User: A phenylalanine in a loop, near strands bearing several tyrosines, marks this site on bacterial nitrous-oxide reductase. Here are the target and an 88-residue minibinder.

Target: MGEPHYAQALPADVLKDKVAKIYPIEKNHHPDAVKSEKDARVERRGNEVHVYMTAIRSHFTPDNIEGIQVGDTVYFHVTNLEQDWDIPHGFAVFGSENAELLIMPGETKTLKWLPKKVGVYPFYCTDFCSALHQEMQGYVRVSEPGANVPISYGTGK

Starting binder: MSREEFYRIGKEEISPEVLERALERGREELRRRGVRVSEEAVEKLAIWMLMIYKRARGSVDSEEANDLALGLTEALANDPVIRRLLGL

Structure prediction before any mutation:
């Protein structure tokens, strides 16, 4: 018996306390969910760019993204990592004609964006999330078609 | 921090030269497109965008301000959320 059995014979009080503290992310079975900020990433798949992003007070991760170009289809898969059940986060990209996302704690939702022009496009939280609401933001740089700038992204540099 | 305090801080942190470059380019593009917005809305959004970029990158220069002005123009023209937040 080399390893402990962590779940074996848990007391009723421990089980009740654990049930009382079920975090919203534990109910997320979305295939594009990002369960931890360290797993946030950006992946290019041909002309598609998939941004796996987390939202929590007071930041998005990643919060800066480069290597997108005009002609790409961008999918922002945003997971709200809040542990409190009543802290939603909004998400929108500057210049997007698509509706903003409202992402409840533990949810993953996707915004599809087709950038039409080069430039730098901020993204931001559109809902009441904290006193630091206006600090919850980032940007995407869109390059010329065919520039083939490599994907790069930061987590708060 | 209030939205107004954020804009006040941004006016202090963004060099006047960089801000004016973003405003000049943004106004030119808005005029070309026939987008009518108040000067106050353009300035507030420009400061917001420049601050986002500067805080993420550590600095912002006039060339980068040109790139941001294109995003500014798209937002003022097409982004219903930004337009609502600015009272447009």
């Amino acid at each position: 018996m080399g390893e402990p059995h962590y779940a074996q014979a848990l007391p009723a009080d421990v089980l009740k306390d654990k049930v009382a503290k079920i975090y919203p992310i534990e109910k997320n079975h979305h295939p594009d969910a990002v369960k931890s900020e360290k797993d946030a990433r950006v992946e290019r798949r041909g002309n598609e760019v998939h941004v796996y992003m987390t939202a929590i007070r007071s930041h998005f991760t990643p919060d800066n993204i480069e290597g997108i170009q005009v002609g790409d289809t961008v999918y922002f898969h945003v997971t709200n990592l809040e542990q409190d059940w009543d802290i939603p986060h909004g998400f929108a990209v500057f210049g997007s004609e698509n509706a903003e996302l409202l992402i409840m704690p533990g949810e993953t939702k996707t915004l599809k964006w087709l950038p039409k022009k080069v430039g730098v496009y901020p993204f931001y939280c559109t809902d009441f999330c904290s006193a630091l609401h206006q600090e919850m933001q980032g940007y995407v740089r869109v390059s010329e078609p065919g520039a083939n700038v490599p994907i790069s992204y930061g987590t708060g540099k | 921090m209030s939205r107004e305090e954020f804009y006040r801080i941004g006016k202090e942190e963004i060099s006047p030269e960089v801000l004016e470059r973003a405003l000049e380019r943004g106004r030119e593009e808005l005029r070309r497109r026939g987008v009518r917005v108040s000067e106050e809305a353009v300035e507030k959004l420009a400061i917001w965008m420049l601050m986002i970029y500067k805080r993420a990158r550590g600095s912002v220069d006039s060339e980068e301000a040109n790139d941001l002005a294109l995003g500014l123009t798209e937002a003022l023209a097409n982004d219903p959320v930004i337009r609502r937040l600015l009272g447009l």

Reply: Every structure and every effect on binding here is computed, with no laboratory measurement behind it. The starting binder has no dependable placement on the target, so its contacts are unknown.

User: Sort the binder mutant Trp48Phe + Asp79Leu, in helix 3 and a loop: stronger, weaker or unchanged?

Reply: Predicted weaker than the start. It has no dependable placement either, so contacts cannot explain the difference.

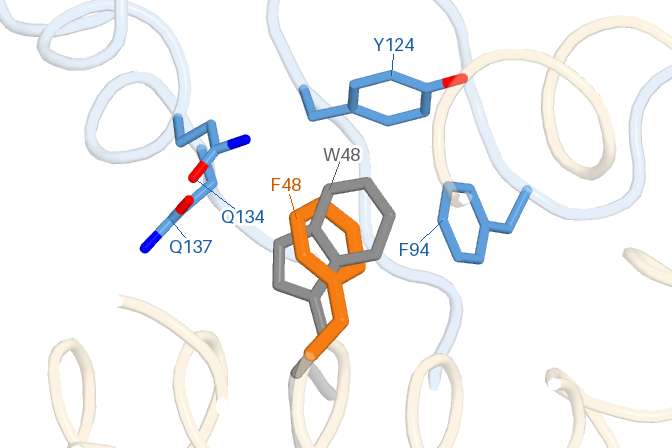
Trp48Phe with target Phe94, Tyr124 and Gln137, showing the old side chain in gray, the new in orange and target residues in blue. The close-ups each come from a single predicted structure, whose polar contacts are dashed; the text goes by what most predictions agree on, which may be fewer bonds.

User: Is Arg3Phe in helix 1, with Trp48Phe + Ile52Ala in helix 3, likely to strengthen binding?

Reply: No, it is predicted to weaken it, and the pose stays uncertain.

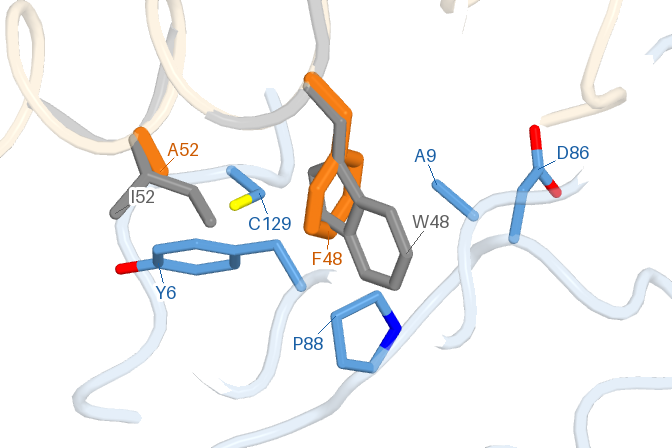
Trp48Phe + Ile52Ala with target Tyr6, Asp86 and Pro88, the old binder overlaid on the new pose.

User: True or false: Met1Phe + Leu85Ile, at the N-terminus and in helix 5, would outperform the start.

Reply: False, it is expected to underperform. Both positions stay hydrophobic, and no reliable interface emerges.

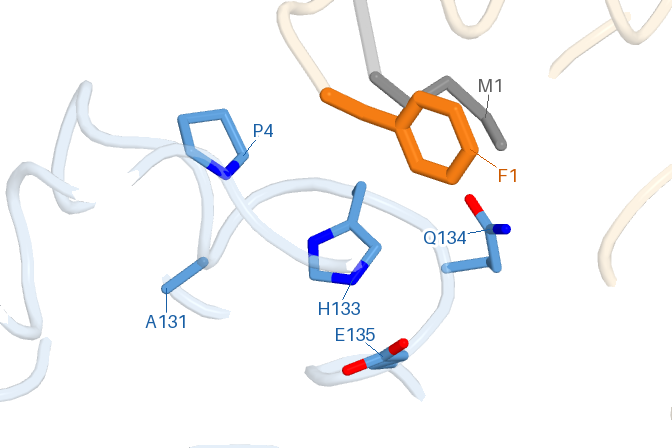
Met1Phe with target His133, Gln134 and Glu135.

User: Where would you sort Leu45Arg + Ile52Leu, both in helix 3?

Reply: As a weaker binder, by prediction. A hydrophobic position gains a charge, but without a settled pose the cause is unclear.

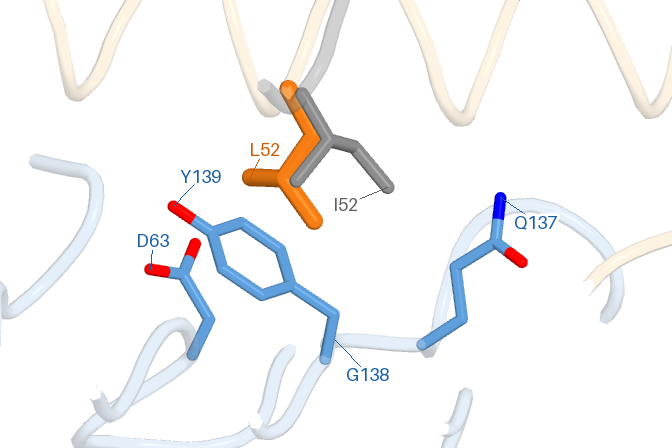
Ile52Leu with target Gln137, Gly138 and Tyr139, the old binder overlaid on the new pose.

User: Is Arg3Leu + Val81Glu, the latter in helix 5, likely to help?

Reply: No, modelled binding weakens, and placement remains doubtful.

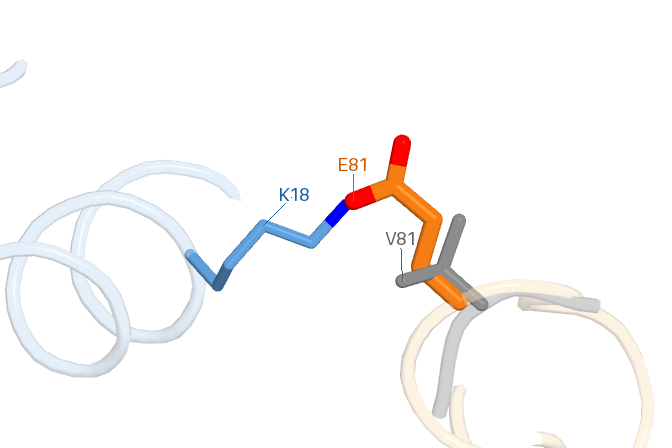
Val81Glu with target Lys18, the old binder overlaid on the new pose.

User: True or false: Arg3His + Glu74Ile, the latter in helix 4, would beat the start.

Reply: False, it is predicted to fall behind, again with no trustworthy contacts.

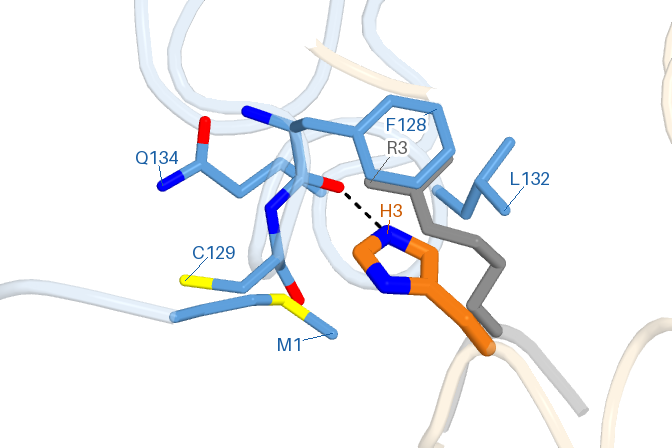
Arg3His with target Phe128, Leu132 and Gln134.

User: Stronger, weaker or unchanged for Ser2Lys near the N-terminus, with Ala56Met + Arg57Ser in helix 3?

Reply: Computed to be weaker. The binder still finds no definite position.

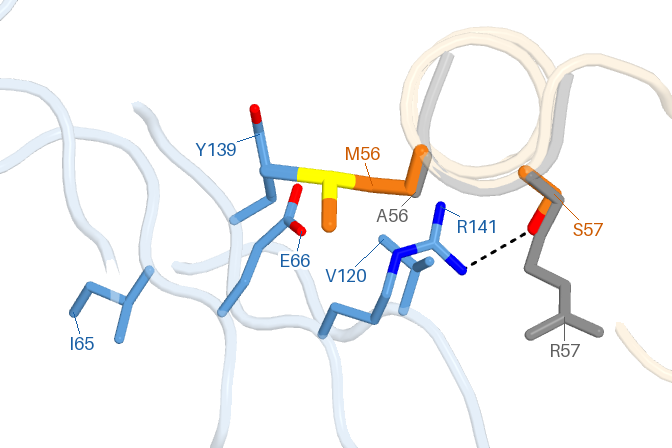
Ala56Met + Arg57Ser with target Glu66, Tyr139 and Arg141, the old binder overlaid on the new pose.

User: Is Arg57Trp + Asp67Asn, removing a charge each from helices 3 and 4, likely to strengthen binding?

Reply: No, the prediction is weaker, with the pose unresolved.

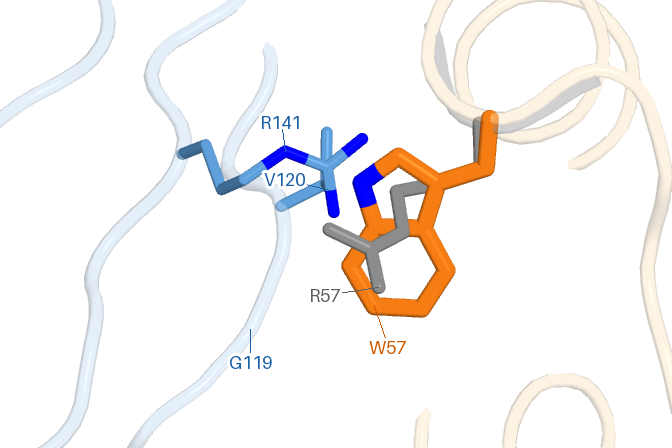
Arg57Trp with target Gly119, Val120 and Arg141, the old binder overlaid on the new pose.

User: True or false: Trp48Phe + Ala56Glu would outperform the start.

Reply: False, it is expected to underperform, though this too compares uncertain poses. All three mutants carrying Trp48Phe fare worse, but each includes other changes.

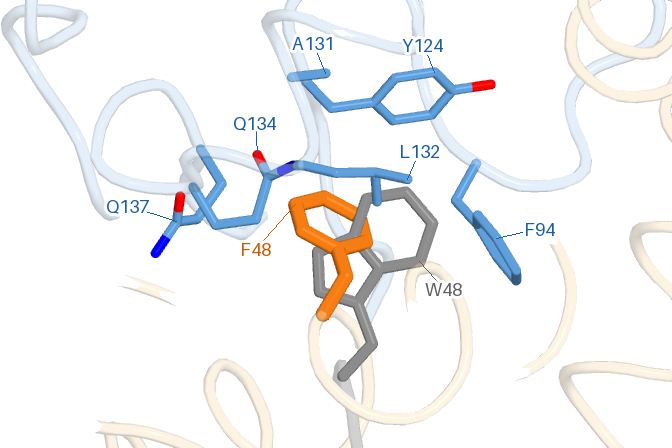
Trp48Phe with target Phe94, Tyr124 and Gln137.

User: How would you sort Arg3Ile + Arg33Ala, in helices 1 and 2?

Reply: Predicted stronger, making it the best design so far, and both changes carry forward. The binder now has a credible pose, yet neither new residue touches the target consistently, so contacts do not explain the gain. Losing arginine at position 3 is no guarantee, since mutants with phenylalanine, leucine or histidine there fare worse.

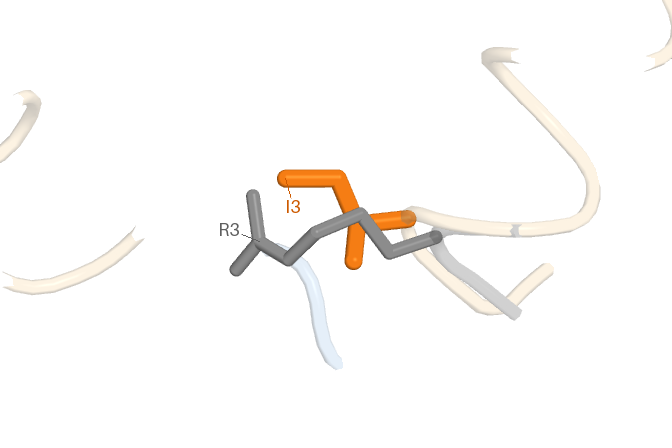
Arg3Ile, with the old binder overlaid on the new pose and no target residue near enough to draw.

User: Binder Ser2 now grazes target Gln134, while binder Ile52 rests against Phe94, Pro122 and Gln137. Is Ser2Thr + Ile52Ala likely to strengthen binding?

Reply: No, predicted binding is far weaker, and the pose becomes unreliable. Alanine probably leaves a gap where isoleucine covered the target, although Ser2Thr may contribute.

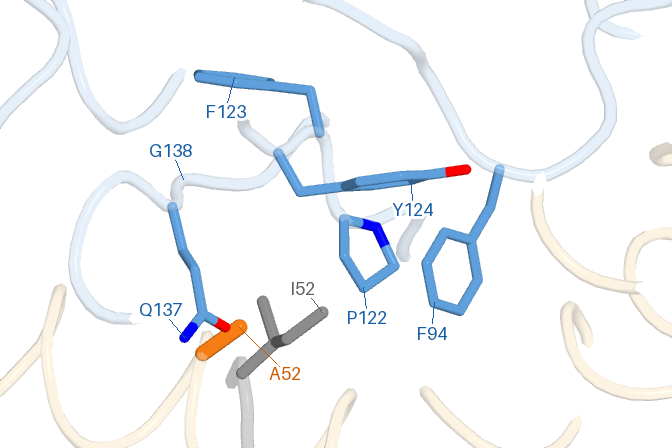
Ile52Ala with target Phe94, Pro122 and Gln137.

User: In helix 3, Leu45 meets target Phe94, Ile52 has those same contacts, and Tyr53 lies against Val120 and Tyr139. True or false: Leu45Gln + Ile52Ser + Tyr53Asn would beat the best design so far.

Reply: False, it is predicted to do far worse, with no clear placement. Three polar substitutions plausibly strip away the surface that covers this largely hydrophobic patch.

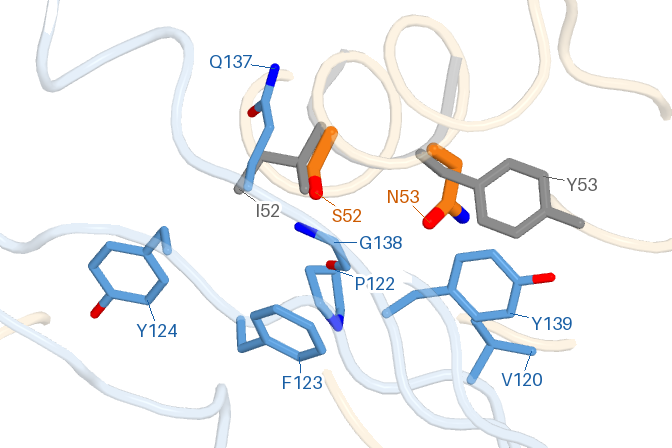
Ile52Ser + Tyr53Asn with target Val120, Pro122 and Tyr139, the mutant overlaid on the earlier design's pose.

User: In helix 4, Leu68 touches target Val120, while Glu64 and Leu72 make no lasting contact. Which bin suits Glu64Ser + Leu68Ile + Leu72Ala?

Reply: Far stronger, by prediction, so all three carry forward in the best design so far. Ser64 hydrogen-bonds to target Arg141, Ile68 stays against Val120, and Ala72 just brushes it.

Helix 3 shifts its contacts too. Ile52 gains target Tyr139, Ala56 meets Asn64, and Arg57 hydrogen-bonds to that asparagine. Meanwhile Trp48 leaves target Phe128, Met49 leaves Phe94 and Ile52 leaves Pro122. Smaller side chains may let the helices settle differently against the strands, but no single change can take the credit.

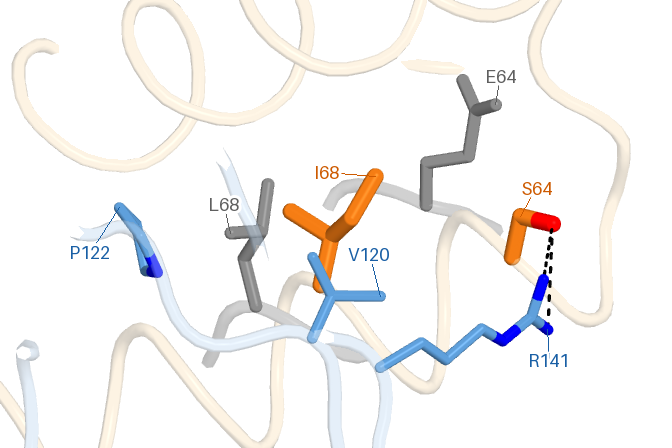
Leu68Ile + Glu64Ser with target Val120, Pro122 and Arg141.

User: Binder Met49 sits against target Pro122, and Ser64 bonds to Arg141. Is Met49His + Ser64Thr likely to help?

Reply: No, binding is expected to weaken greatly, and the pose is no longer dependable. Histidine may suit the nonpolar proline ring less than flexible methionine does, or threonine's extra methyl may crowd the hydrogen bond.

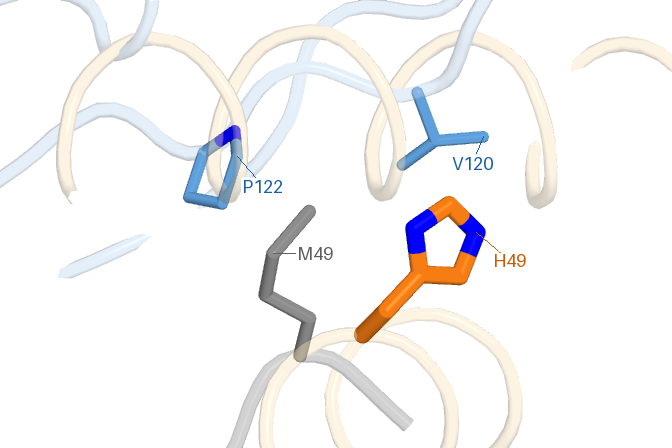
Met49His with target Val120 and Pro122, the mutant overlaid on the earlier design's pose.

User: In helix 4, Glu63 skims target Arg141, while Glu74 contacts Tyr121 and forms a salt bridge with Lys117. True or false: Glu63Leu + Glu74Arg would outperform the best design so far.

Reply: False, it is computed to be far weaker, with uncertain placement. The likely reason is charge: arginine would repel Lys117, and leucine removes an acid near Arg141.

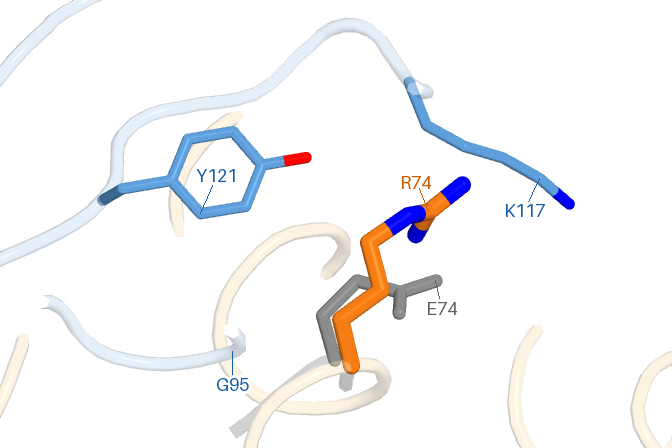
Glu74Arg with target Gly95, Lys117 and Tyr121.

User: Binder Ile52 lies along target Gln137, Gly138 and Tyr139, and Ile68 covers Val120. How do you sort Ile52Leu + Ile68Lys?

Reply: Predicted far weaker, with no settled pose. Lysine would put a charge against a hydrophobic valine, a plausible cost, though this pair cannot separate the two changes.

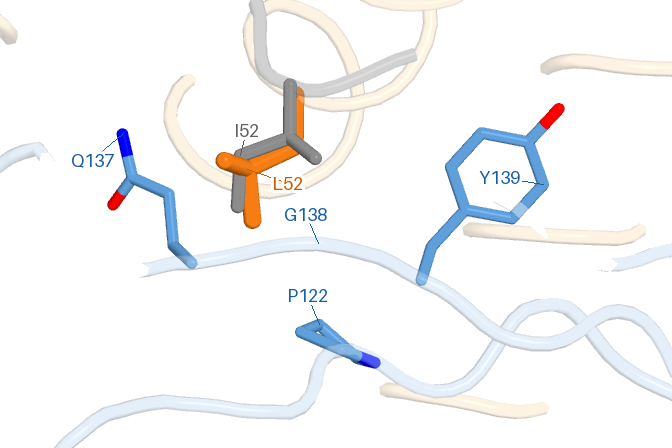
Ile52Leu with target Gln137, Gly138 and Tyr139, the mutant overlaid on the earlier design's pose.

User: Ile52 keeps those contacts, and Ile82 in helix 5 touches target Phe94 and Tyr124. Is Ile52Leu + Ile82Phe likely to strengthen binding?

Reply: Yes, predicted binding improves, and both changes are kept. Leu52 touches only Gln137, while Phe82 meets Phe94 and Pro122, rings that plausibly suit an aromatic partner. Leucine is thus tolerated at 52, which points toward lysine as the trouble in the previous mutant.

Elsewhere, binder Met1 gains a backbone hydrogen bond to Gln137 and Ile3 reaches Tyr124, though Glu5 comes near the like-charged Glu135. Binder Tyr53 loses Val120, and Asp79 and Val81 lose Tyr124. Neither change is tested alone, so the credit stays with the pair.

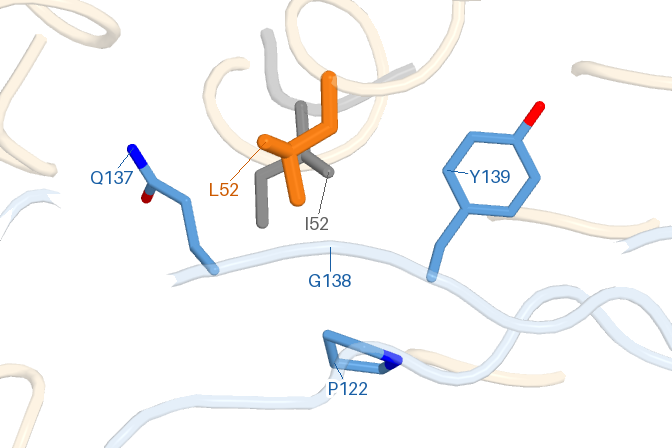
Ile52Leu with target Pro122, Gln137 and Tyr139.

User: Which design is best overall?

Reply: The one carrying Arg3Ile + Arg33Ala + Ile52Leu + Glu64Ser + Leu68Ile + Leu72Ala + Ile82Phe. It is predicted to bind far better than the start, with a confidently modelled interface.

Final binder: MSIEEFYRIGKEEISPEVLERALERGREELRRAGVRVSEEAVEKLAIWMLMLYKRARGSVDSESANDIALGATEALANDPVFRRLLGL

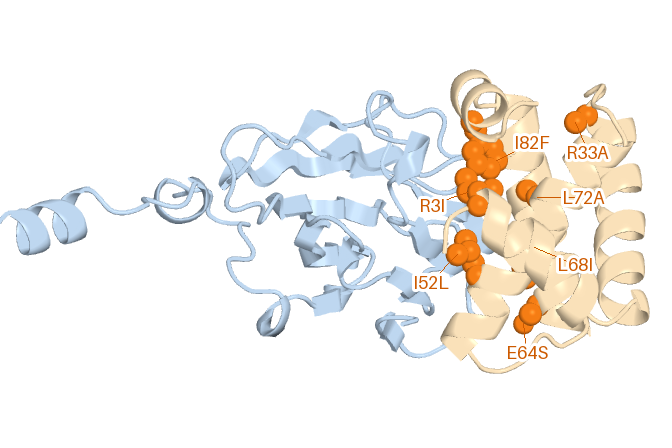
The whole final complex, with the target pale blue, the binder pale orange and side chains that differ from the start as orange spheres.

User: What does this target want from a binder?

Reply: The predictions favor hydrophobic cover over target Phe94, Val120, Pro122 and Tyr124, supplied by binder Trp48, Met49, Ile68, Phe82 and Leu85. Position 52 appears to need leucine or isoleucine beside Gln137, and Tyr53 offers a ring against Tyr139 plus hydrogen bonds to Glu66 and Arg141.

Around that patch, they favor complementary polar groups: binder Arg57 opposite target Glu66, Asp67 and the small Ser64 at Arg141, and Glu74 at Lys117.

They disfavor mutants that shrink position 52, put polar or charged side chains on the hydrophobic patch, or face Lys117 with a positive charge. Because every mutant combines changes, these preferences remain inferences for any one position.